Our starting design is a helical minibinder of 64 residues, resting against a 3'-5' exonuclease from Sphingobium. Every structure and outcome here is a model prediction, and experiments might tell a different story.

The target sequence: MSTIMPDRHSQAADFLSTHPDYRVQRRLVPVTHFHVADPLSSSRIGVAIDVETTGLDRETDQIIELAVQRFRFDDRGRIIQVGMPRVWREDPGIPIDPKITKLTGLAAEDLAGHSINHAMAVDILSSADIIVAHNAAFDRPFVDRRLPAIAGKPWACSMAELDWLELGFEGRGLAHLVSQCGWFYEGHRAENDILALLYLLSHGLPDGETLLAKLIVLISTEK

The starting binder: MLYKEIAEKIRELGGIEDEKEIEEIYFKAENQIFPEYGENATDEESIEVIKRAIKKYKEWKKSK

Structure prediction before any mutation:
Amino acid sequence: MSTIMPDRHSQAADFLSTHPDYRVQRRLVPVTHFHVADPLSSSRIGVAIDVETTGLDRETDQIIELAVQRFRFDDRGRIIQVGMPRVWREDPGIPIDPKITKLTGLAAEDLAGHSINHAMAVDILSSADIIVAHNAAFDRPFVDRRLPAIAGKPWACSMAELDWLELGFEGRGLAHLVSQCGWFYEGHRAENDILALLYLLSHGLPDGETLLAKLIVLISTEK
Amino acid sequence: MLYKEIAEKIRELGGIEDEKEIEEIYFKAENQIFPEYGENATDEESIEVIKRAIKKYKEWKKSK
């Protein structure tokens, strides 16, 4: 946030958004924060994470793309700083099923010679007070196996741990949820998926709380 | 350069011990490194950015 003058497009979008016959969608863009920091508030570190894999089998399939993004959030679940995303591809050393290439946009030539920067990935994930994935039940087993040093870190699963229907949403897919919040993005970019997750977590509910605030409360009470 | 190495440099070069201040400076330094040097910044380039981030932070702090 740092707009010197009101953007005419933003003003038009705001105007149309109040009309019942219109739904306005805005493109996800990188940001450095969603809320301004209160110097007196405490804060914690989160890491948003997304993986692409050779398949769905946590025992035999491998990570082919890992995306992480650090963020700082306050005790009310407001994201006050957003870091730069880190994305690594990794050569699995085996042929890629064409179905996987269709789903992920990653072919063998995109992966050849690449590997996850183990030291940096562990360093980033170790700094987290909480790791957040939209489907942590899927991502976590792959991450723990590939990066065993971070096993035991706490995770939150935005898809599974929020009651989306009770919160007024349809479905649970990340792009679908973000679209209901008024945002769109082009697929096939791993960093766009974790940016989308941060936008979703920062979404304000009618009661004035963010979705991240709801997620943090649920995790604390279940410990 | 790793996060923990950047954090140690902020403490060393800035004389800053408060973890909240270190994290704030870290995020600002990281956002400057990518636009200026890209993903392959050397340690020397990163340290230069860290020094500037510390200086800007201290100037802001004095002005409040």

The binder's second helix lies across the target's strands and neighbouring loops, presenting Lys20, Glu23, Glu24, Tyr26, Phe27, Glu30, Asn31 and Phe34. Near its amino terminus, Leu2, Tyr3 and Lys4 meet a target helix around Asp123. Each trial mutates the best design so far, which we'll call the template.

## Trial 1: Positions 2, 4 and 34

We begin with Leu2Asn + Lys4Glu + Phe34Val, which scores below the template. Originally, Leu2 rests against the target's Met120 and Asp123, the backbone of Lys4 hydrogen-bonds to that aspartate, and Phe34 covers target Met84. The variant can't be placed reliably. Lost hydrophobic contact is a plausible cause, though we can't single out a mutation.

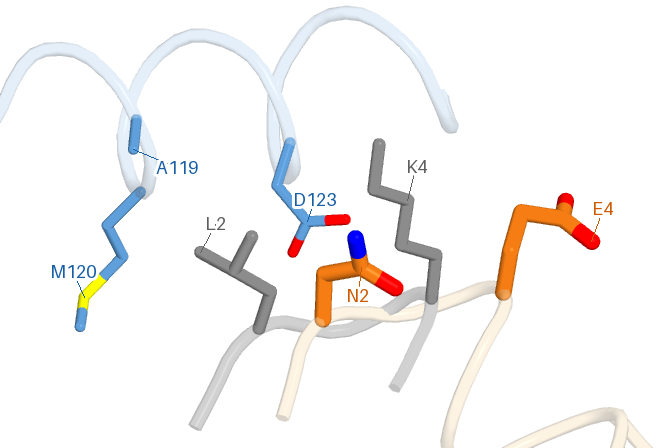
Leu2Asn + Lys4Glu, with old side chains in gray, new ones in orange, and target Ala119, Met120 and Asp123 in blue. Only one of the repeated predictions is pictured each time, with dashes for its possible hydrogen bonds; the description keeps to bonds found in a majority of the models.

## Trial 2: Position 27

Phe27Tyr is predicted to impair binding severely. The phenylalanine nestles among the target's Ile45, Arg70, Phe71, Arg72, Gln81, Val82 and Gly83. Tyrosine adds only a hydroxyl, yet no convincing bound arrangement emerges. This snug site probably lacks either the room or a hydrogen-bond partner for it.

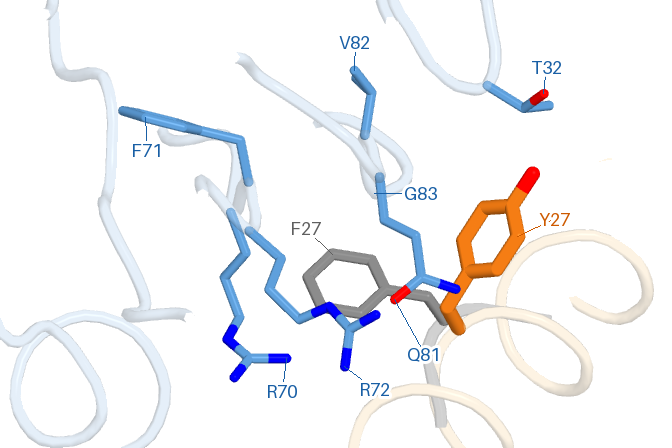
Phe27Tyr overlaid on the earlier pose, among target Arg70, Phe71, Arg72, Gln81 and Val82.

## Trial 3: Positions 2 and 34

Next, Leu2Asn + Phe34Val scores far below the template. The binder's placement is again uncertain, plausibly because a polar asparagine and a short valine cover the target's Met120 and Met84 poorly. The drop is milder in the first trial, where Lys4Glu is also present, and the contacts don't tell us why.

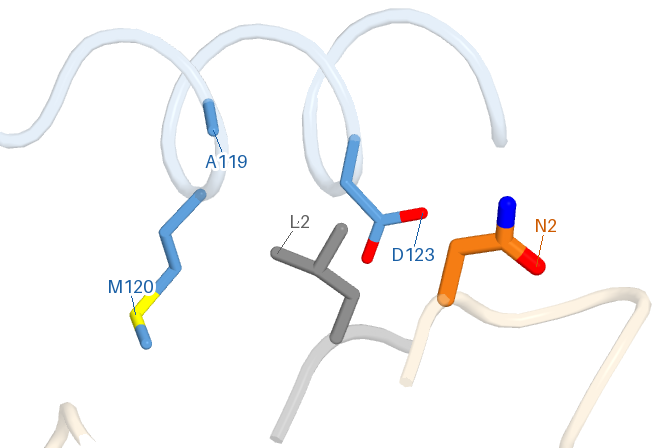
Leu2Asn beside target Ala119, Met120 and Asp123.

## Trial 4: Positions 20, 24 and 27

Lys20Leu + Glu24Leu + Phe27Met is expected to reduce affinity sharply. In the template, Lys20 hydrogen-bonds to the target backbone at Pro39 and Ser41, while Glu24 leans on target Gln81. The variant has no dependable pose. A flexible methionine may be a poor substitute for the flat ring of Phe27, but the leucines could contribute too.

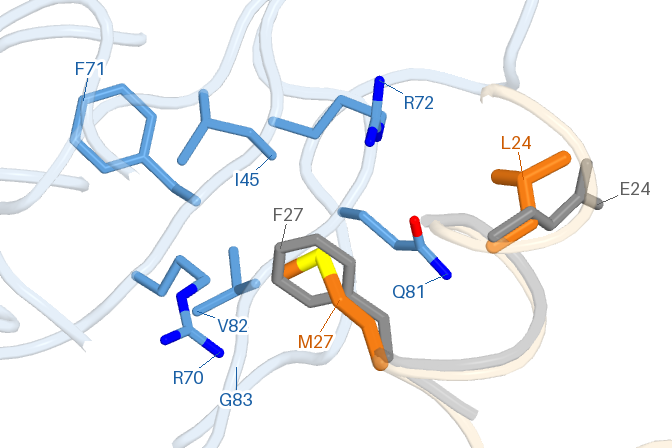
Phe27Met + Glu24Leu near target Ile45, Arg70, Arg72 and Gln81.

## Trial 5: Position 31

Asn31Gln scores about level with the template. The longer amide keeps the hydrogen bond to the backbone of target Val82 and trades contact with Met84 for Thr32, also on the target. Elsewhere, binder Glu24 gains a salt bridge to target Arg72. These shifts seem to balance, and the template stays as it is.

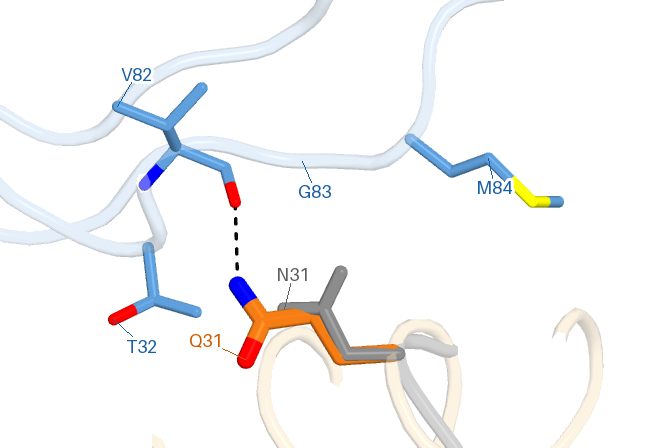
Asn31Gln with target Thr32, Val82, Gly83 and Met84.

## Trial 6: Positions 20, 23 and 31

With Lys20Gln + Glu23Ile + Asn31Ser, predicted binding is essentially unchanged. Gln20 moves to the target's Ser42 and Ser43, hydrogen-bonding to the latter. Ile23 still touches target Ile45 and now meets Arg72, but gives up the salt bridge to Arg70. Ser31 loses the bond to target Val82 and only grazes Met84.

Meanwhile, target Arg70 finds polar partners in binder Tyr26 and Glu30, while the binder's Leu2 and Tyr3 shed some packing. Gains apparently offset losses, and nothing is carried forward.

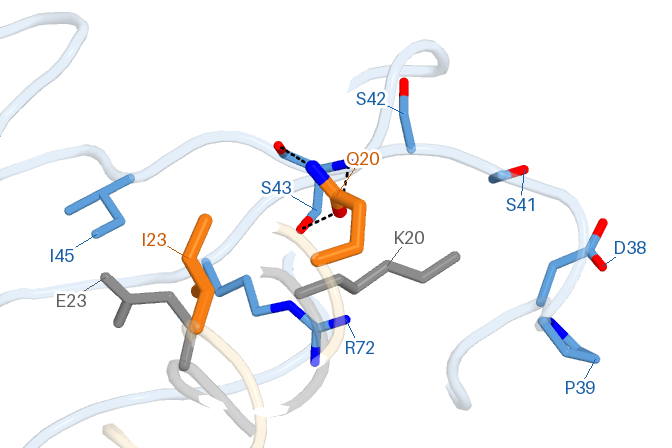
Lys20Gln + Glu23Ile alongside target Pro39, Ser41, Ser42, Ser43, Ile45 and Arg72.

## Trial 7: Position 20

Lys20Val is predicted to improve binding greatly. The lysine's hydrogen bonds to the target loop give way to hydrophobic contact with Leu40 in that same loop. Binder Glu24 now touches the target's Pro39, forms a salt bridge with Arg72 and adds a hydrogen bond to Gln81, although binder Asn31 leaves target Met84.

Why might this trade pay? Exposed hydrogen bonds compete with water, and a long lysine is costly to hold still, so a compact nonpolar contact may be worth more. This variant becomes the template.

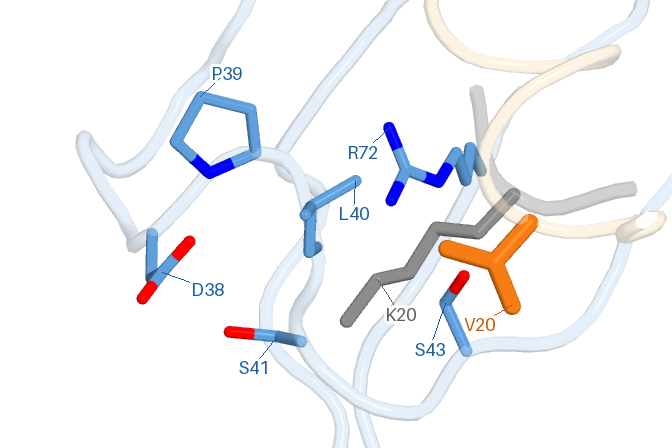
Lys20Val next to target Pro39, Leu40, Ser41 and Arg72.

## Trial 8: Positions 4 and 34

Lys4Gln + Phe34Asn scores far below our new template. There, Lys4 lies against target Asp123, and Phe34 against target Met84 and Arg86. Neither replacement maintains a consistent contact. Both ends of the interface seem to suffer, though we can't apportion the damage.

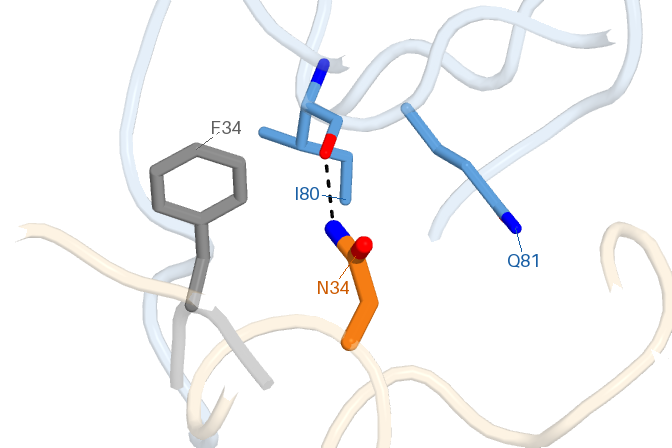
Phe34Asn with target Ile80 and Gln81, the old binder overlaid on the new pose.

## Trial 9: Positions 26, 27 and 57

Now take Tyr26Ile + Phe27Ile + Tyr57Phe, which is expected to reduce affinity greatly. In the template, Tyr26 lies along target Arg70, Phe27 fills the neighbouring site, and Tyr57, on the third helix, touches target Leu40. The variant finds no reliable position. Branched isoleucines likely can't reproduce the reach and flat faces of the rings they replace.

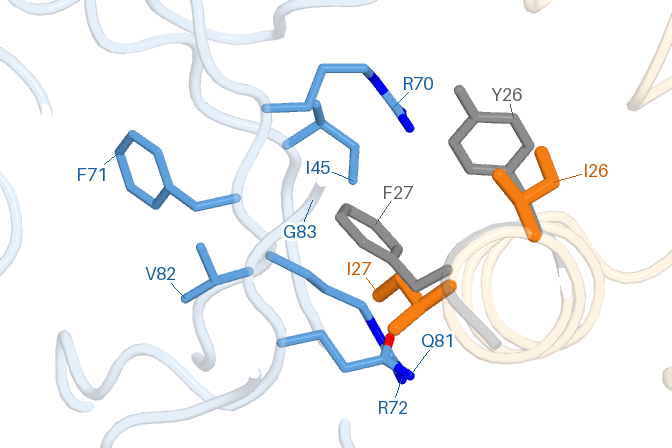
Phe27Ile + Tyr26Ile superimposed on the earlier pose, with target Ile45, Arg70, Arg72 and Val82.

## Trial 10: Positions 3, 24 and 34

Tyr3Phe + Glu24Asp + Phe34Asp is predicted to impair binding heavily. Phe3 preserves the tyrosine's contacts with target Arg70, Asp123 and Ser127. Asp24 stays by the target's Pro39 and Gln81 but loses the salt bridge to Arg72, and binder Tyr57 slips off target Leu40. Asp34 still touches target Met84 and even forms a salt bridge with nearby Arg86. That charge pair may be poor compensation for an aromatic surface, though the mutations aren't separated here.

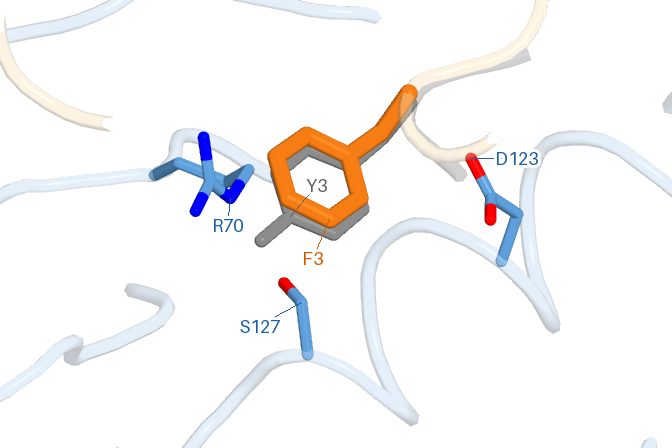
Tyr3Phe against target Arg70, Asp123 and Ser127.

## Trial 11: Positions 2, 4 and 23

The combination Leu2Phe + Lys4Gly + Glu23Pro scores far below the template. With no trustworthy pose, we reason from chemistry. Proline can't make the salt bridge from Glu23 to target Arg70, and it may distort the main binding helix. Glycine could loosen the first helix by target Asp123, and phenylalanine may crowd target Met120.

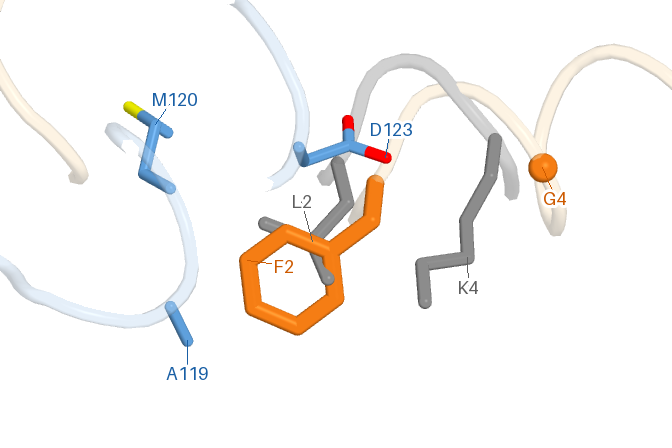
Leu2Phe + Lys4Gly near target Ala119, Met120 and Asp123.

## Trial 12: Positions 24 and 27

Glu24Tyr + Phe27Ala is expected to reduce affinity steeply. Tyrosine lacks the charge that pairs Glu24 with target Arg72, and alanine would leave the phenylalanine's site largely empty. The complex can't be modelled with confidence, so that cavity remains an inference.

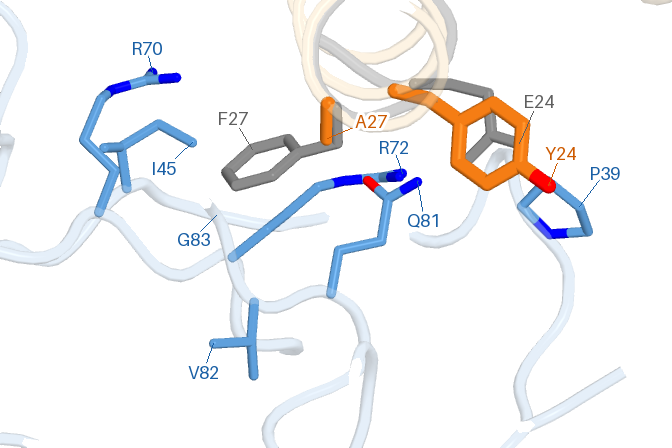
Phe27Ala + Glu24Tyr placed on the earlier pose, with target Pro39, Ile45, Arg70, Arg72 and Gln81.

## Trial 13: Positions 24 and 64

Glu24Asn + Lys64Arg is expected to enhance affinity. Asn24 hydrogen-bonds to the target's Gln81 through both backbone and side chain, while letting go of Pro39 and Arg72. So that salt bridge appears dispensable. At the binder's tail, Arg64 retains the lysine's salt bridge to target Asp38 and adds contact with Leu40 in the same loop. Either mutation could account for the gain, and both enter the template.

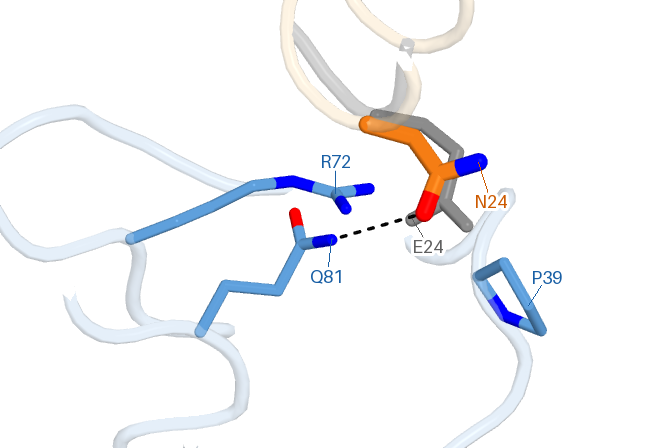
Glu24Asn among target Pro39, Arg72 and Gln81.

## Trial 14: Positions 4, 27 and 64

Lys4Arg + Phe27Met + Arg64Met is predicted to impair binding severely. The mutations alter the side chain beside target Asp123, remove the central ring, and take away the charge facing target Asp38. No clear docking arrangement remains. Losing the ring is a likely factor, since every variant lacking Phe27 has scored far below its template.

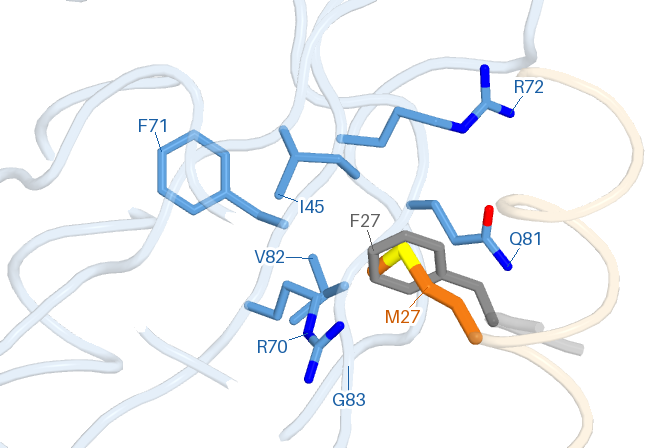
Phe27Met surrounded by target Ile45, Arg70, Phe71, Arg72 and Val82.

## Trial 15: Positions 31, 35 and 57

Asn31Gln + Pro35Ala + Tyr57Phe scores above the template. Gln31 keeps the contact that Asn31 has by now with target Thr32, but loses the hydrogen bond to target Val82. Phe57 touches target Leu40 as the tyrosine does, and neither residue at position 35 engages the target consistently.

The contacts don't explain the gain. Asn31Gln alone is neutral on the starting design, so perhaps replacing proline steadies the second helix, or phenylalanine suits the leucine better. All three mutations are kept.

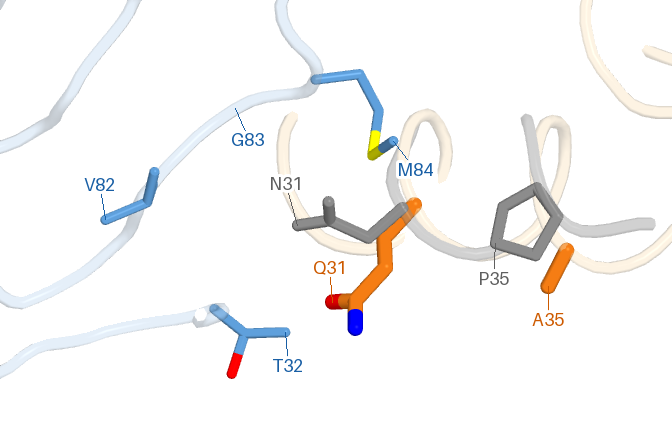
Asn31Gln + Pro35Ala with target Thr32, Val82, Gly83 and Met84.

## What this target wants

Our best design carries Lys20Val + Glu24Asn + Asn31Gln + Pro35Ala + Tyr57Phe + Lys64Arg. It scores far above the start, and its interface is confidently predicted.

Its sequence: MLYKEIAEKIRELGGIEDEVEIENIYFKAEQQIFAEYGENATDEESIEVIKRAIKKFKEWKKSR

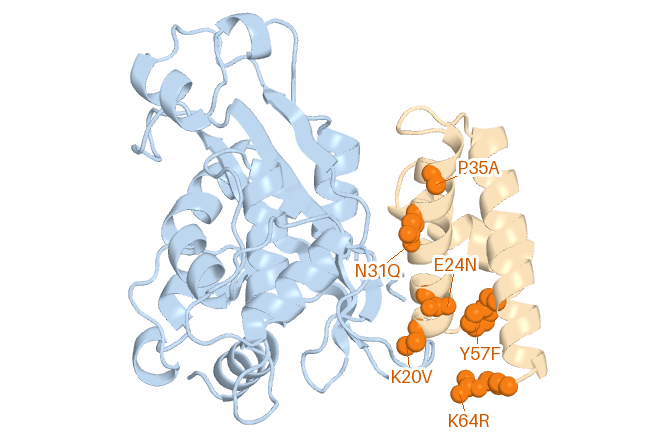
The final complex, with the target in pale blue, the binder in pale orange, and side chains that differ from the start as orange spheres.

The predictions favor phenylalanine at binder position 27, set against the target's strands, where even an added hydroxyl is costly. They also favor valine at position 20 against target Leu40, the only gain traced to a single mutation. Binder Phe57, Trp60 and Arg64 engage that same loop, with the arginine pairing with target Asp38.

On evidence from combined mutations, they favor keeping Leu2 on target Met120, Phe34 on target Met84, and the backbone bonds from Tyr3 and Lys4 to target Asp123. A neutral amide serves at position 24, facing target Gln81, while positions 23 and 31 tolerate some variety. Binder Tyr26 on target Arg70 and binder Glu30 on target Arg86 remain in place, though neither is tested alone.

What the predictions discourage is replacing Phe27, putting small or polar residues at position 34 and, more tentatively, introducing proline or glycine into the contacting helices.